# Antibody variants against an EfeO-type cupredoxin-like domain

The starting design is an antibody Fv, a pair of heavy and light variable domains, with no reliably predicted position on its target, an EfeO-type cupredoxin-like domain-containing protein from Mycobacteriaceae. All structures and binding effects here are computed, so experiments might show something different.

Target sequence: MIEGMGFSALGPVAPGTQITIVNNDEVEHSVTSRTKGVFDVHVEGKERATLTAPQEPGEYPFYCLYHPAMLGTLTVK

Starting design: VH: QVQLQESGPGLVKPSETLSLTCTVSGFSLTDSFLHWVRQAPGKGLEWLGVILLGEDTTYNTPFTSRLTISVDTSKNQFSLKLSSVTAADTAVYYCARKEDSGLDHWGQGTLVTVSS VL: EIVLTQSPDFQSVTPKEKVTITCRASQSIVISLHWYQQKPDQSPKLLIKHATILQSGIPSRFSGSGSGTDFTLTINSLEAEDAATYYCQQNFNYPRTFGQGTKLEIK

The predicted pose of the binder on its target:
Amino acid sequence: MIEGMGFSALGPVAPGTQITIVNNDEVEHSVTSRTKGVFDVHVEGKERATLTAPQEPGEYPFYCLYHPAMLGTLTVK
Amino acid sequence: QVQLQESGPGLVKPSETLSLTCTVSGFSLTDSFLHWVRQAPGKGLEWLGVILLGEDTTYNTPFTSRLTISVDTSKNQFSLKLSSVTAADTAVYYCARKEDSGLDHWGQGTLVTVSS
Amino acid sequence: EIVLTQSPDFQSVTPKEKVTITCRASQSIVISLHWYQQKPDQSPKLLIKHATILQSGIPSRFSGSGSGTDFTLTINSLEAEDAATYYCQQNFNYPRTFGQGTKLEIK
């Protein structure tokens, strides 16, 4: 979930899990991995999109491309 | 395959309500972000509004008092009503779907003329 | 509301030439800019998404560049079929807005 220019916490997920990204803000946001090419999901205001969790277990730091101070981490185990 | 088709009367009298239907197939209306866009003859594209999941709607500012966008999932229909029309509302009306980033699926458009 | 201003409004072009069209946003939209082509009597067709990404099925002679407030659509070797009106659109914030359009005609 995205709200108030922030990412809500998400617990660990299994590899390949379909994660629904819900953007409750009016501006566009993204869930973009700091590791290039792993995931880059854009979601417009008041919309939702799907992120497929990576197949490799690990910690995946991510940010919003539109608001780089918005940070989070996806844990795959 | 995704298909969108606009339908409605081609002629509407001033002060009445313009009512259009977009019939869709190839995707679920309950999972869709459907937009209405219009284009006056010889003019550019004008975004009217969108209906989101949960039937939440957002309208372009000039239309907030006159525009209603709704969905009937049992009929696979997406609807537009624009009240109190004038000649300025004469346009081709498009319904469109956003799949990824832009409006990548458009209907063919339907011309609505507002005339006495 | 985010205003998009295109330039030029109209351009007569010769096949095989390089053509550039610009779109300027009234505030930063980062990369949330999309380009559409509209041929006479047809629905708009998505060309470029997020400023630079070519939509599937669009010829590689089309490209997009820019970020922030200044964006460019380029046709590197114009073909006769590219005579159309081109629109930029932002989806960064509501309401969604289009540029006023740039019409390309063949000389």
């Amino acid at each position: 979930m995205i709200e108030g220019m922030g990412f809500s916490a998400l617990g660990p997920v299994a590899p390949g899990t379909q994660i629904t990204i819900v953007n409750n803000d009016e501006v566009e946001h993204s869930v973009t991995s700091r590791t290039k090419g792993v995931f880059d999901v854009h979601v417009e205001g008041k919309e939702r999109a799907t992120l497929t969790a990576p197949q490799e277990p690990g910690e995946y730091p991510f940010y919003c491309l539109y608001h780089p101070a918005m940070l989070g981490t996806l844990t795959v185990k | 395959q995704v298909q969108l088709q606009e339908s409605g009367p081609g002629l509407v009298k001033p002060s009445e309500t313009l009512s259009l239907t977009c019939t869709v197939s190839g995707f679920s209306l309950t999972d869709s972000f459907l937009h209405w866009v219009r284009q006056a003859p010889g003019k550019g594209l004008e975004w009217l509004g969108v209906i989101l999941l949960g039937e939440d709607t957002t309208y372009n500012t000039p239309f907030t008092s006159r525009l209603t966008i709704s969905v009937d999932t049992s009929k696979n229909q997406f609807s537009l009503k624009l009240s109190s029309v004038t000649a300025a509302d004469t346009a081709v009306y498009y319904c469109a779907r956003k799949e990824d980033s832009g409006l990548d699926h458009w209907g063919q458009g339907t011309l609505v003329t507002v005339s006495s | 509301e985010i205003v998009l201003t295109q330039s030029p409004d109209f351009q007569s072009v010769t096949p095989k030439e390089k053509v550039t069209i610009t779109c300027r946003a009234s505030q930063s939209i980062v990369i949330s800019l999309h380009w559409y082509q509209q041929k006479p009597d047809q629905s708009p067709k998505l060309l470029i998404k997020h400023a630079t990404i070519l939509q599937s099925g669009i010829p590689s002679r089309f490209s997009g560049s820019g970020s922030g407030t200044d964006f460019t659509l380029t046709i590197n070797s114009l073909e006769a079929e590219d005579a159309a009106t081109y629109y930029c659109q932002q989806n960064f914030n509501y309401p969604r807005t289009f540029g006023q359009g740039t019409k390309l005609e063949i000389k």

Residues are numbered sequentially along each chain, not by an antibody convention. Each variant is made from and compared with the current lead, initially the starting design.

## Binding loops of both chains

Light V30 lies in CDR-L1, with no contacts that can be assigned. Is the target predicted to be bound less tightly after light V30I?

Result: Yes, less tightly. Isoleucine adds only a methylene group, and the placement remains too uncertain to explain the loss.

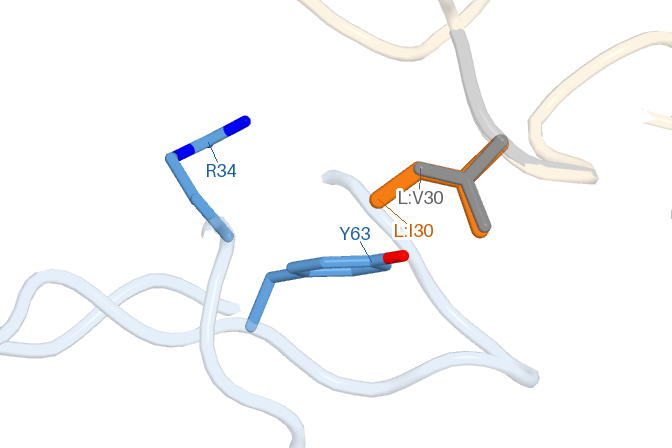
Light V30I with target R34 and Y63, the old binder laid onto the new pose, showing the old side chain in gray, the new in orange and target residues in blue. Here and below, any dashes link polar atoms that lie close in one sampled model; the discussion ignores those that don't recur across predictions.

Heavy L52, in CDR-H2, likewise has no known partner. Is predicted binding enhanced by the heavy L52F variant?

Result: No, it is diminished. A rigid ring replaces a branched aliphatic chain, but there is no dependable structure to show why that matters.

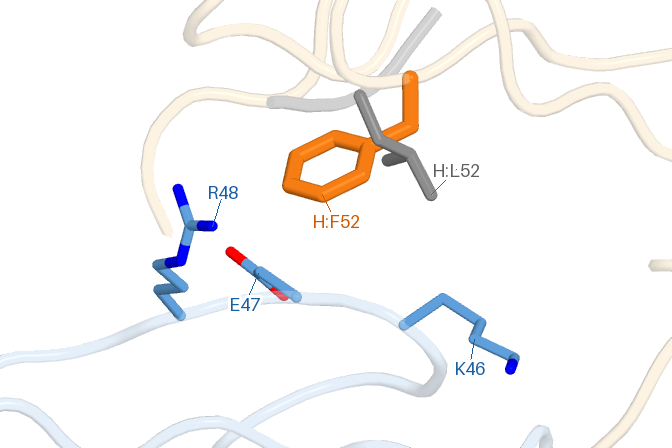
Heavy L52F with target K46, E47 and R48.

Light F92 belongs to CDR-L3, and its contacts are undefined. How does the light F92K substitution alter the modelled interaction?

Result: The interaction is diminished, and the pose stays unresolved. A charge may be unwelcome in place of a hydrophobic side chain here.

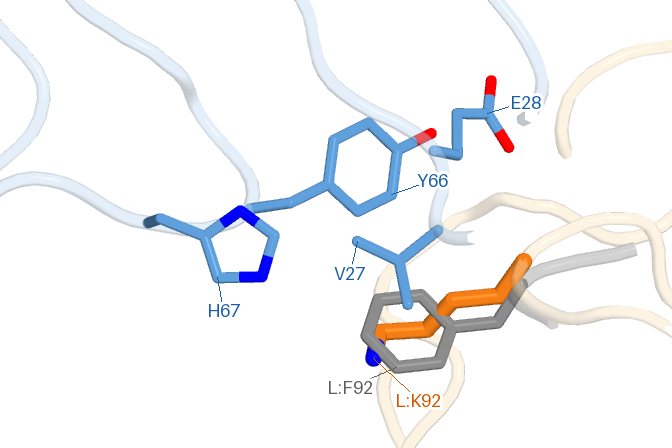
Light F92K with target V27, E28, Y66 and H67.

Heavy K98 puts a positive charge in CDR-H3, with no identifiable partner. Is the target expected to be bound less tightly after heavy K98Y?

Result: Yes, less tightly. The lost charge or the added bulk could be responsible, but no reliable contacts distinguish the two.

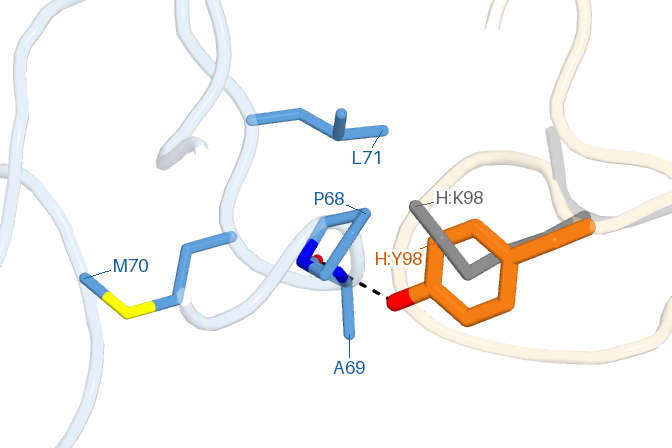
Heavy K98Y with target P68, A69, M70 and L71, the old binder laid onto the new pose.

What light N93 touches from CDR-L3 is also unclear. Does the light N93I variant enhance computed binding?

Result: No, it diminishes it. The antibody still cannot be placed, so a preference for the polar amide is only a guess. The starting design remains the current lead.

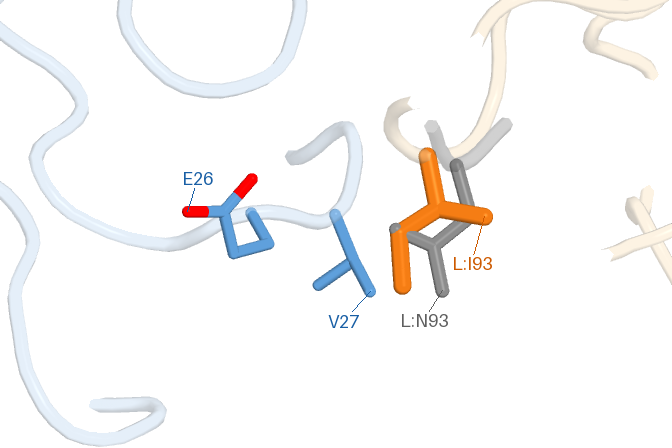
Light N93I with target E26 and V27.

Heavy F33 sits in CDR-H1 without established contacts. How does heavy F33Y alter the predicted interaction?

Result: The interaction is enhanced, and this variant becomes the current lead. The antibody now has a defined pose, in which heavy Y33 rests against target E47 and hydrogen-bonds to the backbone of target R48. Tyrosine differs from phenylalanine only by a hydroxyl, which probably helps anchor the loop through that bond.

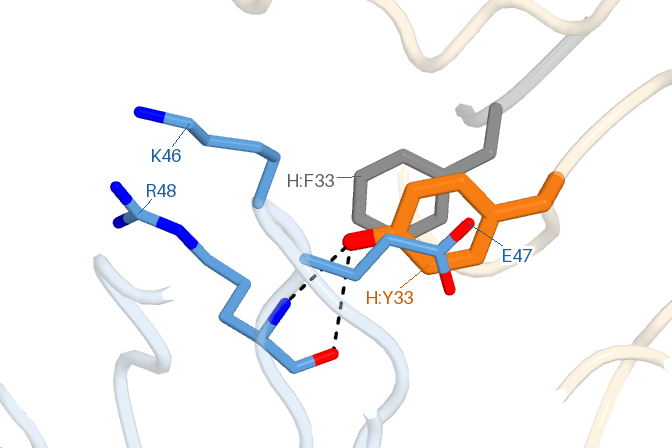
Heavy F33Y with target K46, E47 and R48.

## CDR-L3 and the target's loops

In the current lead, light N93 lies against target V27. Is the target predicted to be held less tightly after light N93S?

Result: Yes, far less tightly, and the pose becomes uncertain. Serine may be too short to reach target V27. Since isoleucine also does worse, asparagine's combination of shape and polarity seems to matter.

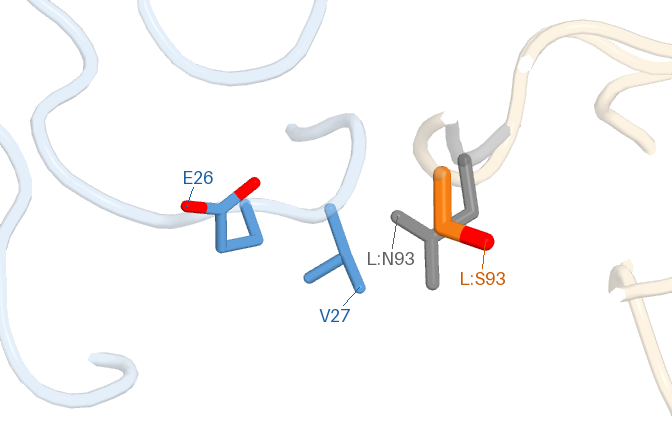
Light N93S with target E26 and V27.

Light N91 touches target E44 and hydrogen-bonds to it. Is modelled binding enhanced by the light N91E variant?

Result: No, it is greatly diminished, with no dependable placement left. The likely cause is that a hydrogen-bond donor gives way to a negative charge, which would repel target E44.

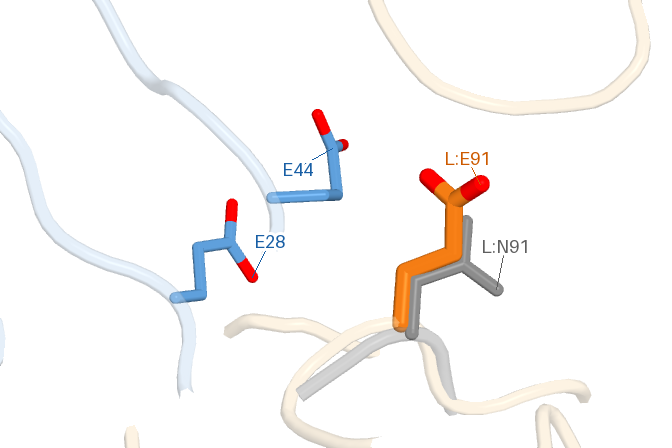
Light N91E with target E28 and E44.

Light F92 contacts target V27, Y66 and H67, while its backbone hydrogen-bonds to that of target E28. What does light F92W do to the computed interaction?

Result: The interaction is sharply diminished, and contacts can no longer be assigned. Tryptophan's fused rings may be too large for this space, perhaps pushing the paired backbones apart.

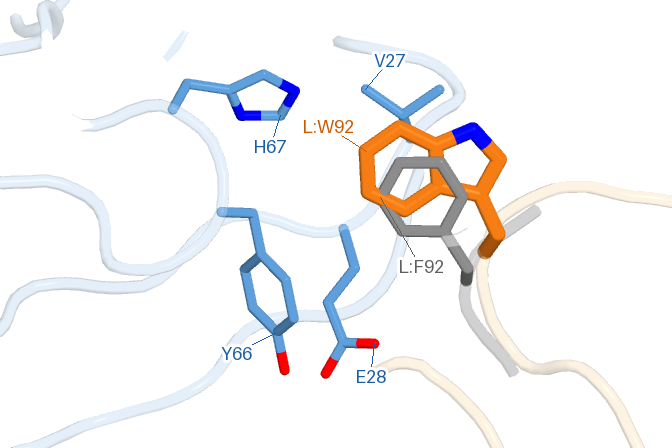
Light F92W with target V27, E28, Y66 and H67.

## CDR-H3 and CDR-H2

Heavy S101, in CDR-H3, makes no consistent contact with the target. Is the target expected to be bound less tightly after heavy S101F?

Result: No, more tightly, and the substitution joins heavy F33Y in the current lead. Heavy F101 lies against target H42 and E44, apparently covering surface that serine cannot reach. Light Y94 also gains contact with target E26, which suggests a small adjustment elsewhere in the interface.

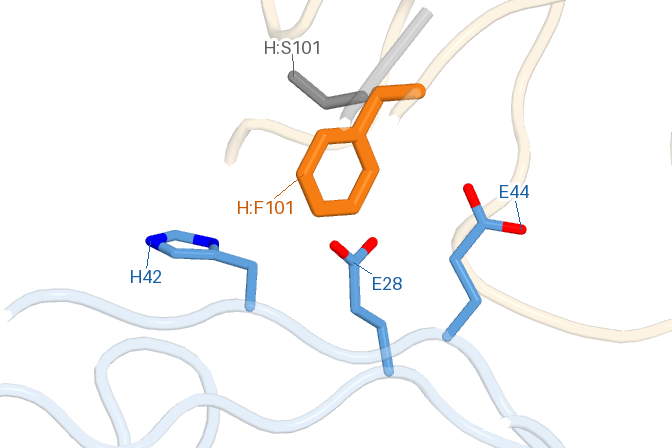
Heavy S101F with target E28, H42 and E44.

Heavy L52 rests on target K46 and E47, both in a strand. Is predicted binding enhanced by the heavy L52Y variant?

Result: No, it is diminished. Tyrosine keeps the contact with target K46 but loses target E47. Phenylalanine also does worse here, so leucine may fit along the hydrocarbon stem of the target lysine better than an aromatic ring does.

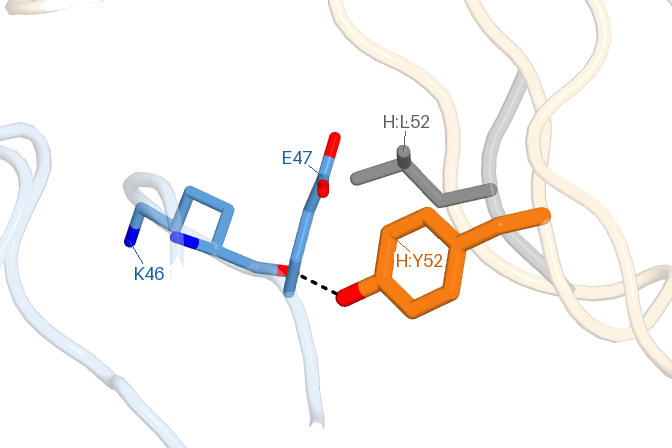
Heavy L52Y with target K46 and E47.

Heavy K98 lies against target E44 and forms salt bridges with target E44 and E47. How does heavy K98N alter the modelled interaction?

Result: The interaction is greatly diminished, and the antibody loses its defined position. Short, neutral asparagine cannot form salt bridges. Together with the tyrosine variant, this suggests that the target's glutamates call for a positive charge on a long side chain.

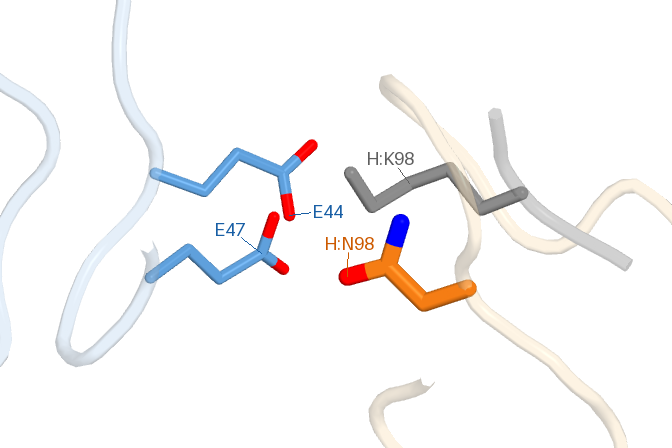
Heavy K98N with target E44 and E47.

## The light chain around target Y66 and E44

Light I31, in CDR-L1, sits against target L65 and Y66. Is the target predicted to be bound less tightly after light I31L?

Result: Yes, far less tightly, with no trustworthy pose. The two side chains are isomers, so the loss probably reflects shape. Isoleucine branches nearer the backbone, which may suit this hydrophobic patch or help hold the antibody loop in place.

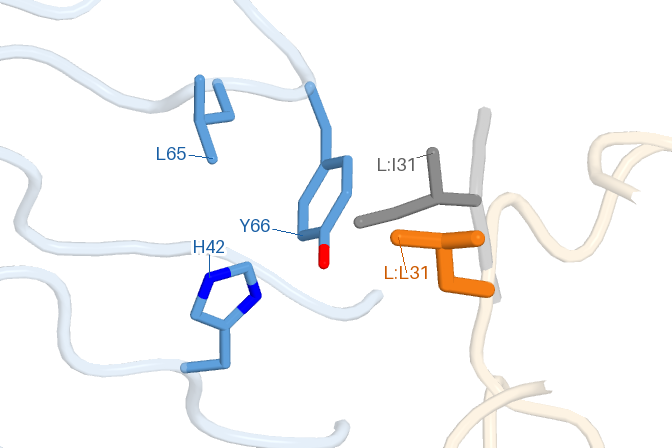
Light I31L with target H42, L65 and Y66.

In the current lead, light F92 touches target V27 and Y66 and keeps its backbone hydrogen bond with target E28. Is computed binding enhanced by the light F92M variant?

Result: Yes, it is enhanced, and the substitution is carried forward. Methionine retains the backbone bond and the contact with target Y66 but gives up target V27, so contacts alone do not explain the gain. A flexible, nonpolar chain may settle in more easily than a ring, which would also fit the losses with bulky tryptophan and charged lysine.

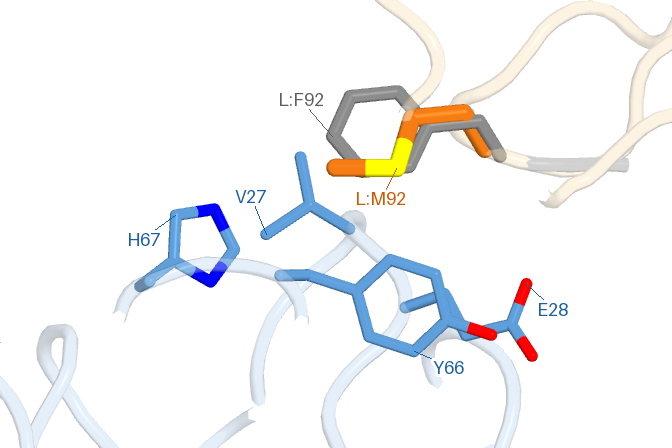
Light F92M with target V27, E28, Y66 and H67.

Light N91 still presses against target E44 and hydrogen-bonds to it. How does light N91S alter the predicted interaction?

Result: The interaction is enhanced, and this variant becomes the current lead. Serine preserves the hydrogen bond to target E44 without the close packing. A smaller neutral donor may ease crowding around that carboxylate, while avoiding the repulsion expected of glutamate.

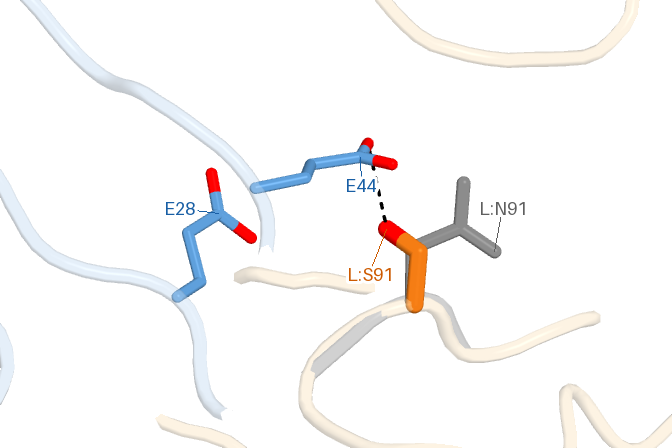
Light N91S with target E28 and E44.

## The whole interface

The best design overall combines heavy F33Y and S101F with light N91S and F92M. It ranks far above the starting design in predicted binding, and its interface is modelled with confidence.

Final design: VH: QVQLQESGPGLVKPSETLSLTCTVSGFSLTDSYLHWVRQAPGKGLEWLGVILLGEDTTYNTPFTSRLTISVDTSKNQFSLKLSSVTAADTAVYYCARKEDFGLDHWGQGTLVTVSS VL: EIVLTQSPDFQSVTPKEKVTITCRASQSIVISLHWYQQKPDQSPKLLIKHATILQSGIPSRFSGSGSGTDFTLTINSLEAEDAATYYCQQSMNYPRTFGQGTKLEIK

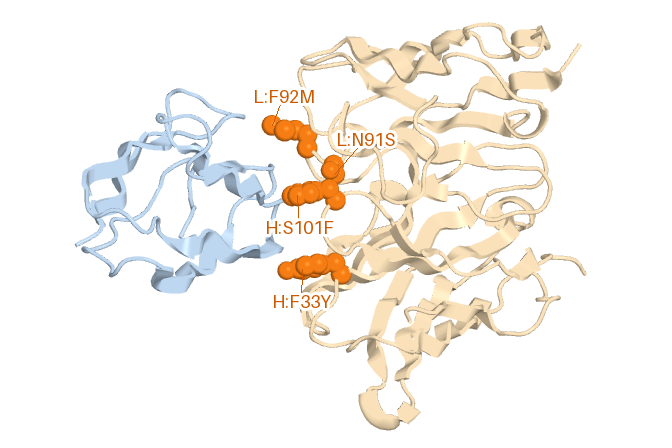
The whole final complex, with the target in pale blue, the binder in pale orange and the side chains that differ from the start as orange spheres.

The predictions favor a binder that meets this target's glutamates with positive charges and hydrogen-bond donors. Target E44 is central, forming salt bridges with heavy K98 and light R96 and a hydrogen bond with light S91. Heavy K98 also pairs with target E47. Target E28 hydrogen-bonds to light S32 and H50 and, backbone to backbone, to light M92.

Around these polar contacts, the modelled interface rests on closely fitted side chains. Light V30, I31 and M92 gather around target Y66, and heavy L52 lies on target K46. Light N93 meets target V27, while light Y94 touches target E26 and hydrogen-bonds to the backbone of target G45. Light S32, H50, Y94 and R96 are never varied, so their importance is inferred from structure alone.

On the heavy chain, the predictions favor a hydroxyl-bearing ring at 33, leucine at 52, a long positive side chain at 98 and an aromatic ring at 101. On the light chain, they favor valine at 30, isoleucine at 31, a small donor at 91, a flexible nonpolar chain at 92 and asparagine at 93. They argue against a negative charge at light 91, lysine or tryptophan at light 92, aromatic rings at heavy 52 and loss of the charge at heavy 98. Even conservative-looking substitutions at light 30, 31 and 93 are predicted to weaken binding.